Designing a nanobody against a clostridial ACT domain-containing protein

The site on this ACT domain-containing protein from Clostridia posed a problem of mixed chemistry. Its strands and loops exposed aromatic and aliphatic side chains among acidic and basic ones, so a binder had to cover nonpolar surface while accommodating charges of both signs.

Target sequence: MAIKQLTVFIQNKKGSVASVTEILSKNNVNLRALSIAETQDFGILRIVVNDNQTAEKVLTENGYLIKNIDIVGVKIGDEPGQLTSALNVLDYAGINVEYLYAFMARTEKHAYVVLRVEENEEAECVLTNAGFKLITQADVDKL

Starting nanobody (VHH) sequence: DVQLVESGGGLVQPGGSLRLSCAASESIFKNNVMAWYRQGPGEQRELVAVITDEGKTLYADSVKGRFTISRDNAKNMVYLLMSNLRPEDTAVYYCNRENLGPWGQGTQVTVSS

A model of the two together, with the target as the first chain:
Amino acid sequence: MAIKQLTVFIQNKKGSVASVTEILSKNNVNLRALSIAETQDFGILRIVVNDNQTAEKVLTENGYLIKNIDIVGVKIGDEPGQLTSALNVLDYAGINVEYLYAFMARTEKHAYVVLRVEENEEAECVLTNAGFKLITQADVDKL
Amino acid sequence: DVQLVESGGGLVQPGGSLRLSCAASESIFKNNVMAWYRQGPGEQRELVAVITDEGKTLYADSVKGRFTISRDNAKNMVYLLMSNLRPEDTAVYYCNRENLGPWGQGTQVTVSS
Repeated sequence: MAIKQLTVFIQNKKGSVASVTEILSKNNVNLRALSIAETQDFGILRIVVNDNQTAEKVLTENGYLIKNIDIVGVKIGDEPGQLTSALNVLDYAGINVEYLYAFMARTEKHAYVVLRVEENEEAECVLTNAGFKLITQADVDKL
Repeated sequence: DVQLVESGGGLVQPGGSLRLSCAASESIFKNNVMAWYRQGPGEQRELVAVITDEGKTLYADSVKGRFTISRDNAKNMVYLLMSNLRPEDTAVYYCNRENLGPWGQGTQVTVSS
């Protein structure tokens, strides 16, 4: 049920993010979502891609330090407050969302969000019981 | 409910060495990338070194060759061996997982003659 995120540790120098995206592009890997948390010397680049296996291989071969993790993906409706509703459901269940970010593309009626939580299975159960639809890796590949 | 405790800081002369320790709760430590950060006077907190749960490491250019990060997965411990210390290494040092909460109180390292 969970989707894959690559966490890429980059030096916070000019062109570092561009270099990662260039490597992915040259290997026909499409970015679906990204987020960056920066410090003075490092960036933490979090990405969801259509071909996680290829991305992991090529970034490792180019000397990047990476970690592949499972992350929760959820489809958010087009009505105001839908993201808030999902977050409130998790909060009521006592599930902390450590971070979230959105996919770069959305459909007319839906947006897609990824959530970092401590226990994926628990969050997935709570969200589906509340009527939210989860995203699979196959869904990520088709976006 | 203490989740992260840094220790081992102190006053040291330039060129000296210190070994910092970080005890983390299992929920923070297990299967996570761990890191050391530092915050100098009047500065933003910066990432110093990273270690994956598999033992792969990355260092900021400012400390490469002088600092060594390591971990003991059985004890949920992360370490930073600092050698050839310089005055510009003076900072409060924190351990953390991927710049996510919670944060400990840190341990002060002061490099001064």

All structures and effects on binding were computed with a model rather than measured. Each variant was built from and compared with the template, the best design up to that point. Residues were numbered sequentially along each chain, without an antibody numbering scheme.

1. Asn99Asp placed an acid in the binder's CDR3, where asparagine had only grazed target Ile44. Predicted binding improved, and the variant became the template. Asp99 rested against Ile44 and formed a salt bridge with target Arg46. Pairing that charge without adding bulk probably outweighed the loss of a backbone hydrogen bond between binder Glu98 and the same arginine.

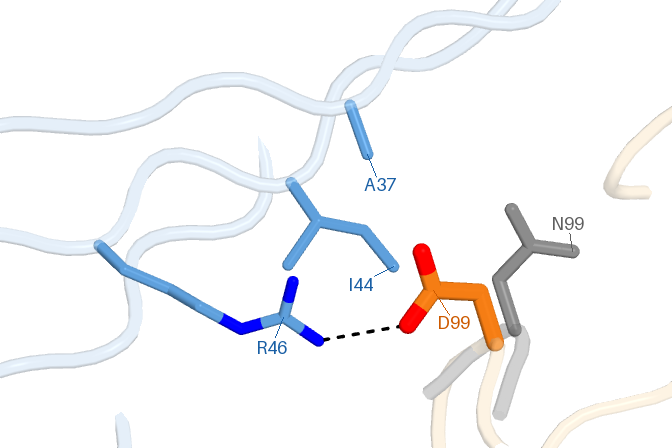
Asn99Asp beside target Ala37, Ile44 and Arg46, with the old side chain gray, the new one orange and target residues blue. In every panel, a dashed line is a polar contact in that particular model; the description keeps to bonds found in a majority of the models.

2. Val33Gln + Val50Tyr + Glu98Arg changed two valines touching target Phe9 and an acid paired with target Arg46 and Arg116. Predicted binding was greatly reduced, and no reliable pose emerged. Facing two arginines with a third was a plausible cause, although the larger side chains near Phe9 could also have contributed.

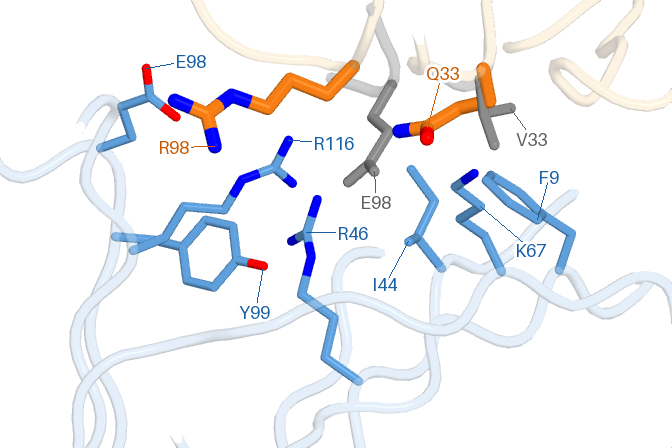
Glu98Arg and Val33Gln, overlaid on the template's pose, near target Phe9, Arg46 and Arg116.

3. In Leu58Tyr + Asp99Glu + Leu100Phe, the outgoing Leu58 had touched target Phe9 and Phe42, Asp99 target Ile44 and Arg46, and Leu100 target Tyr99. The result was a large reduction in predicted binding. Both new rings made additional contacts, including hydrogen bonds from Tyr58 to target Gln11. However, Glu99 did not keep the Arg46 salt bridge, and binder Glu98 lost its bridge to target Arg116. The added contacts apparently failed to compensate for a disturbed CDR3.

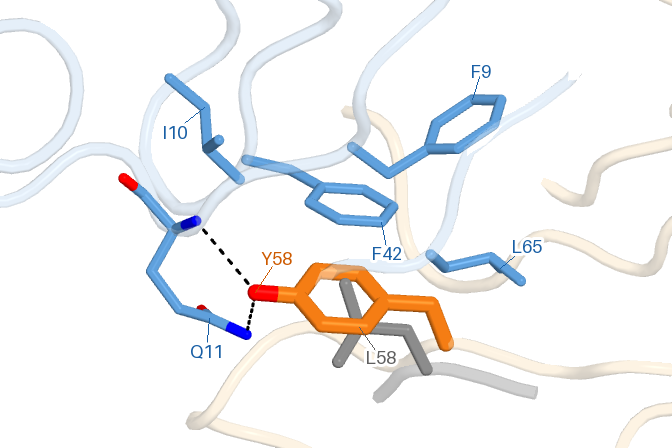
Leu58Tyr among target Phe9, Gln11, Phe42 and Leu65.

4. Ser27His + Asp53Tyr + Tyr59Glu + Leu100Tyr spanned all three CDRs. The old residues had, respectively, brushed target Glu118, paired with Lys67, made a backbone hydrogen bond to Gln11 and leaned on Tyr99. Predicted binding was reduced. Glu59 kept the backbone bond and Tyr100 lay against target Glu98 and Arg116 through Glu118, but His27 and Tyr53 found no steady partner. Lost salt bridges, at position 53 and between binder Arg97 and target Glu98, may have contributed.

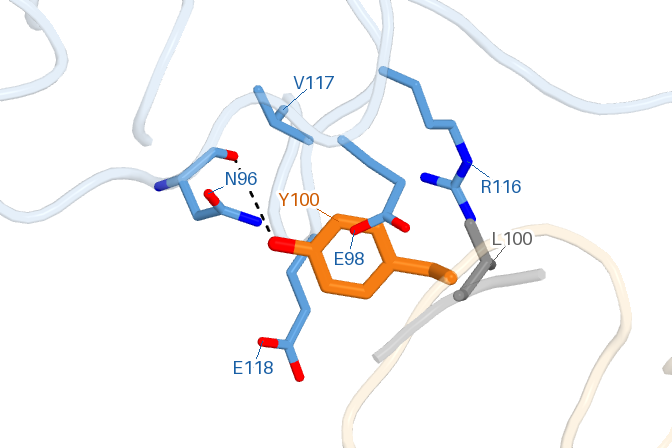
Leu100Tyr near target Glu98, Arg116 and Glu118, with the template overlaid on the variant's pose.

5. Ser27Gly + Asn32Phe + Val33Ile + Asp99Arg altered CDR1 contacts with target Glu118, Arg116, Phe9 and Lys67, and reversed the charge facing target Arg46. Predicted binding fell sharply. The pose shifted: Phe32 met target Glu98, Arg116 and Glu118, Ile33 left Phe9 for Thr7, and Arg99 settled on Thr39 and Phe42. Backbone hydrogen bonds to target Thr39 and Gln11 disappeared. Repulsion from Arg46 could have helped displace the binder.

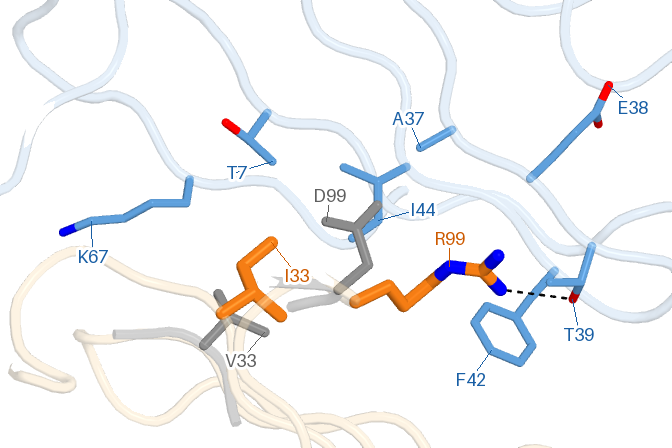
Asp99Arg and Val33Ile with target Thr7, Thr39, Phe42 and Lys67.

6. Asn31Phe + Asn32Ser + Leu100Lys replaced asparagines hydrogen-bonded to target Lys67 (through backbone) and Arg116, along with the leucine on target Tyr99. This combination strongly reduced predicted binding. Phe31 and Lys100 made only glancing contacts, and Ser32 had none that persisted. The likely cost was giving up three interactions for little in return.

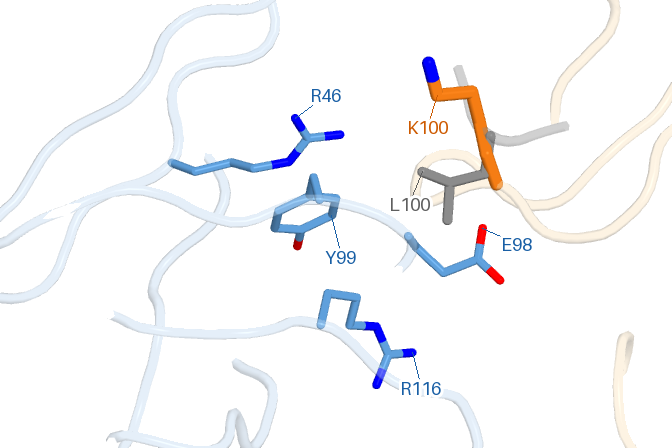
Leu100Lys near target Arg46, Glu98, Tyr99 and Arg116.

7. Before Asn32Trp + Val33Ala + Thr52Val, Asn32 had hydrogen-bonded to target Arg116, Val33 had touched target Phe9 and Lys67, and Thr52 target Leu65. Predicted binding was improved, and all three replacements entered the template. Trp32 spread across target Glu98, Tyr99 and Arg116 and hydrogen-bonded to Glu118. Ala33 retained Phe9, while Val52 reached target Phe9, Leu65, Ile66 and Lys67. Broader packing probably offset the lost salt bridge from binder Asp53 to Lys67, though no single replacement could be credited.

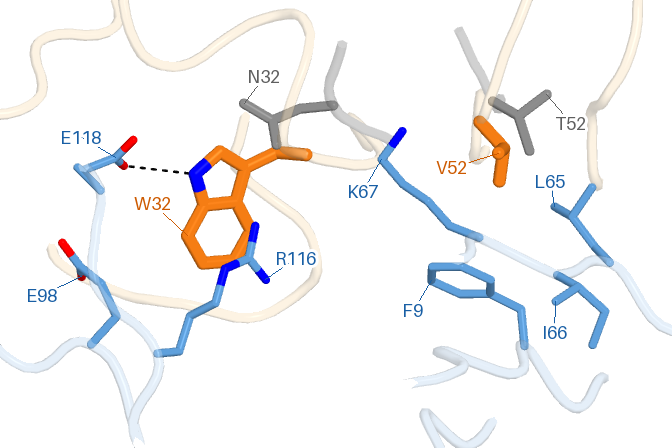
Asn32Trp and Thr52Val with target Phe9, Leu65, Glu98, Arg116 and Glu118.

8. Val50Ile + Leu58His + Glu98Pro involved a valine on target Phe9 and Leu65, a leucine on target Gln11, and the glutamate engaging target Phe9 and Arg46. Predicted binding dropped steeply, and the binder could not be placed with confidence. Proline removed both a charge and a backbone NH and may have distorted CDR3, but its effect was not isolated.

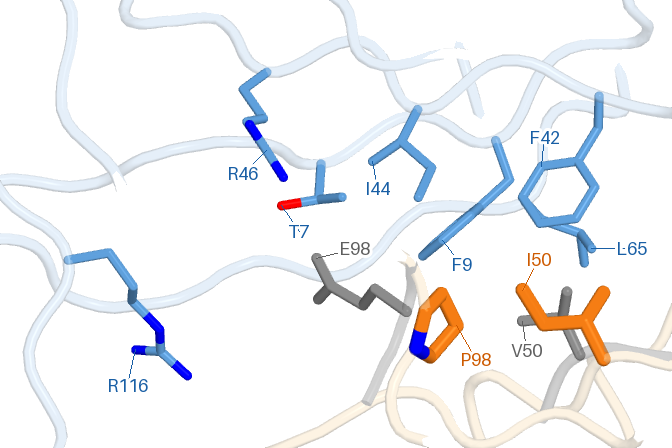
Glu98Pro and Val50Ile beside target Phe9, Ile44, Arg46 and Leu65.

9. Ile28Thr + Lys30Arg + Arg97Tyr + Glu98Leu affected two loops. In CDR1, Ile28 had skimmed target Glu118, and Lys30 had made a backbone hydrogen bond to target Lys67. In CDR3, Arg97 had paired with target Glu98 and Glu118, and binder Glu98 with target Arg46. A large reduction in predicted binding followed, with no dependable pose. Removing both CDR3 charges seemed a likelier cause than the milder CDR1 changes.

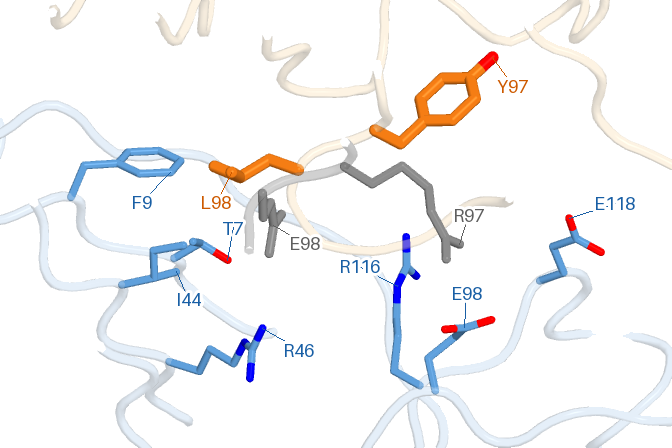
Glu98Leu and Arg97Tyr with target Arg46, Glu98, Arg116 and Glu118.

10. In Asn31Gly + Lys56Arg + Asp99Leu + Gly101Glu, the first three positions had supplied a backbone hydrogen bond to target Arg116, a light touch on Leu65, and contacts with Ile44 and Arg46. Binder Gly101 had no steady partner. Predicted binding improved, and all four were carried forward. Leu99 gave up the salt bridge but nestled among target Ala37, Glu38, Thr39, Phe42 and Ile44, suggesting that this spot suited nonpolar packing as well as charge pairing. Gly31 added a backbone bond to target Lys67, Arg56 lay against Leu65, and binder Asp53 regained its salt bridge, so the benefit may have been shared. Glu101 made no lasting contact.

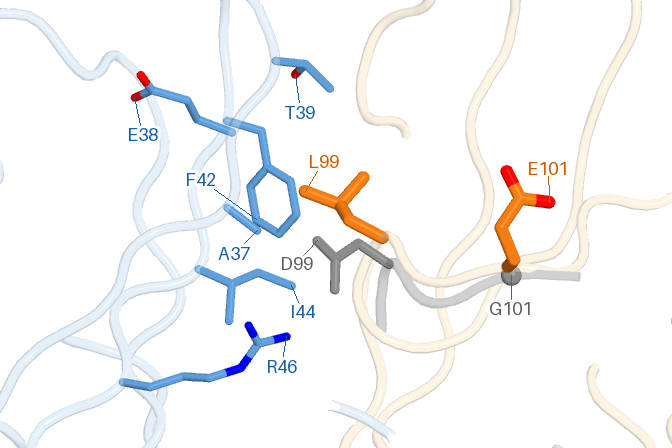
Asp99Leu and Gly101Glu with target Ala37, Thr39, Phe42, Ile44 and Arg46.

11. Glu98Val alone replaced the binder residue that now touched target Ile44, made a backbone hydrogen bond to Arg46 and paired with Lys67. Predicted binding was greatly reduced, leaving no credible pose. This isolated the importance of binder Glu98. A short, branched, neutral side chain presumably could not serve the basic residues around it.

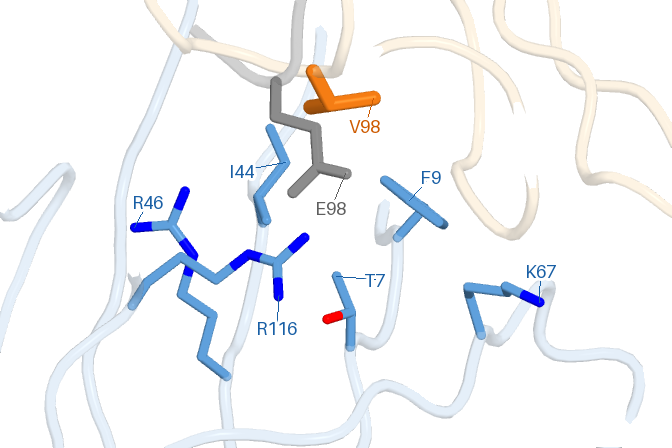
Glu98Val near target Ile44, Arg46, Lys67 and Arg116.

12. Ala33Thr + Val52Thr + Glu98Tyr + Leu99Gln exchanged that same glutamate and made three nonpolar residues polar, two on target Phe9 and one in the patch around target Ile44. Predicted binding declined heavily, and the complex had no trustworthy pose. Losing the acid may have sufficed, while burying polar groups could have added a desolvation cost.

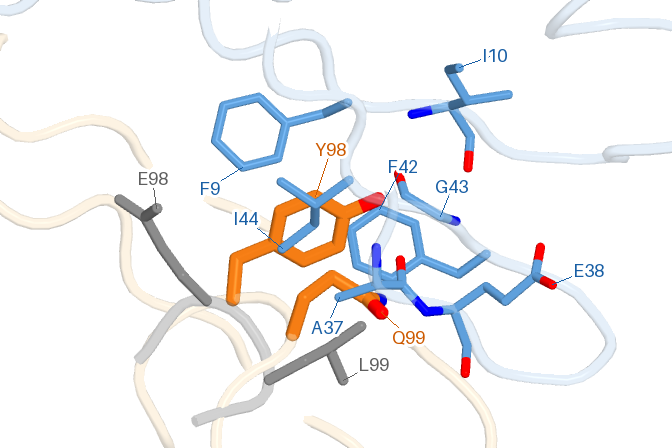
Glu98Tyr and Leu99Gln, overlaid on the template's pose, with target Phe9, Ala37, Phe42 and Ile44.

13. Val50Ile + Arg56Trp + Leu58Thr + Glu98Met changed three CDR2 residues touching target Leu65, together with the acid paired with target Lys67. The reduction in predicted binding was large, and the binder's placement was uncertain. Methionine offered length and flexibility without charge, which was consistent with a need for the carboxylate, although the CDR2 replacements confounded that reading.

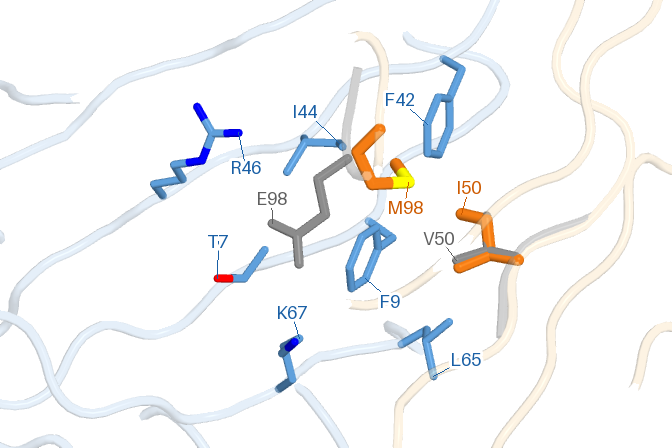
Glu98Met and Val50Ile, overlaid on the template's pose, near target Phe9, Arg46, Leu65 and Lys67.

14. Trp32Gln + Arg56Asp + Arg97Tyr + Glu98Asp removed the ring on target Tyr99 and Arg116 and the arginines on target Leu65 and Glu98, and shortened the acid facing target Lys67. Predicted binding was much reduced, again without a convincing pose. Retaining negative charge at binder position 98 was insufficient here, perhaps because aspartate lacked reach or because the other losses were too costly.

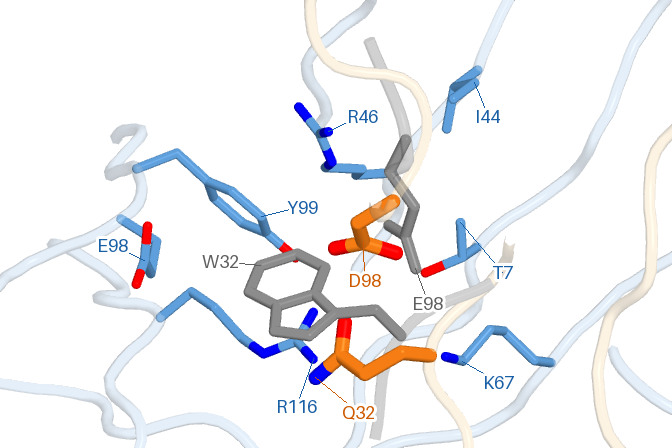
Glu98Asp and Trp32Gln, overlaid on the template's pose, with target Arg46, Lys67, Tyr99 and Arg116.

15. Trp32Asn + Val52Thr + Leu58Lys restored two starting residues, at positions covering target Glu98, Tyr99 and Arg116 and target Phe9, Leu65 and Lys67, and replaced the leucine on target Gln11 and Leu65. Predicted binding fell far below the template's. Asn32 offered only a hydrogen bond to Arg116, while Thr52 and Lys58 touched only Leu65. Thinner packing was the likely reason, even with binder Glu98 retained.

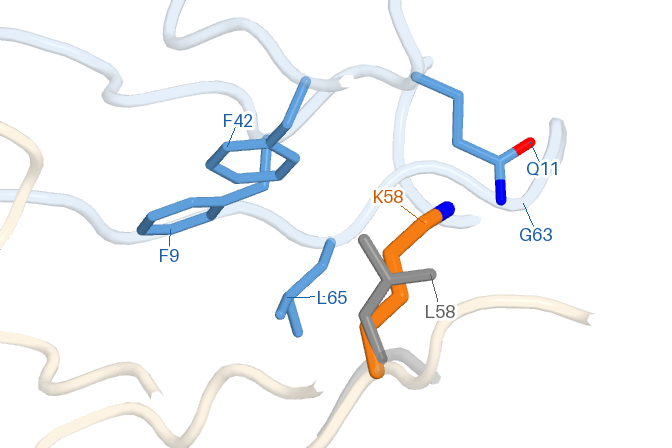
Leu58Lys beside target Phe9, Gln11, Phe42 and Leu65.

The best design was variant 10, with a confidently modelled interface and predicted binding greatly improved over the start. It carried Asn31Gly + Asn32Trp + Val33Ala + Thr52Val + Lys56Arg + Asn99Leu + Gly101Glu.

Final sequence: DVQLVESGGGLVQPGGSLRLSCAASESIFKGWAMAWYRQGPGEQRELVAVIVDEGRTLYADSVKGRFTISRDNAKNMVYLLMSNLRPEDTAVYYCNRELLEPWGQGTQVTVSS

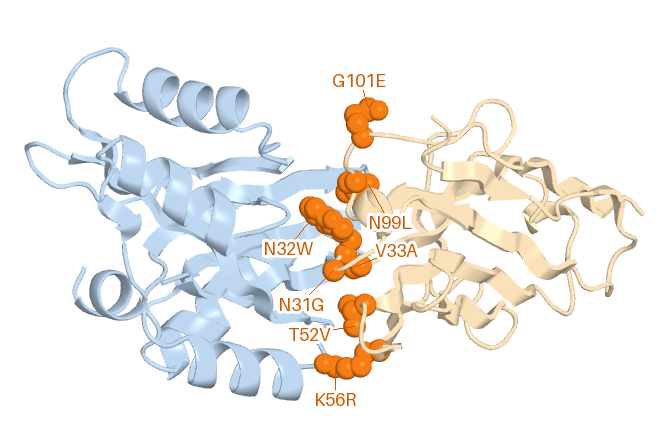
The final complex, with the target pale blue, the binder pale orange and side chains differing from the start as orange spheres.

The predictions favored nonpolar packing bordered by matched charges. Binder Glu98, near target Arg46 and Lys67, had the clearest support, since every variant that replaced it lacked a reliable pose. Binder position 99 accepted aspartate paired with Arg46 or, in the best design, leucine against target Ala37, Phe42 and Ile44. With less certainty about individual contributions, the predictions also favored tryptophan at binder position 32 over target Tyr99 and Arg116, and compact aliphatic residues at 33, 50, 52 and 58 around target Phe9 and Leu65. Binder Asp53 and Arg97 supplied opposite charges for target Lys67 and Glu98. The changes to avoid, by these predictions, were replacing binder Glu98, bringing positive charge toward target Arg46, and trading the packing residues for polar ones.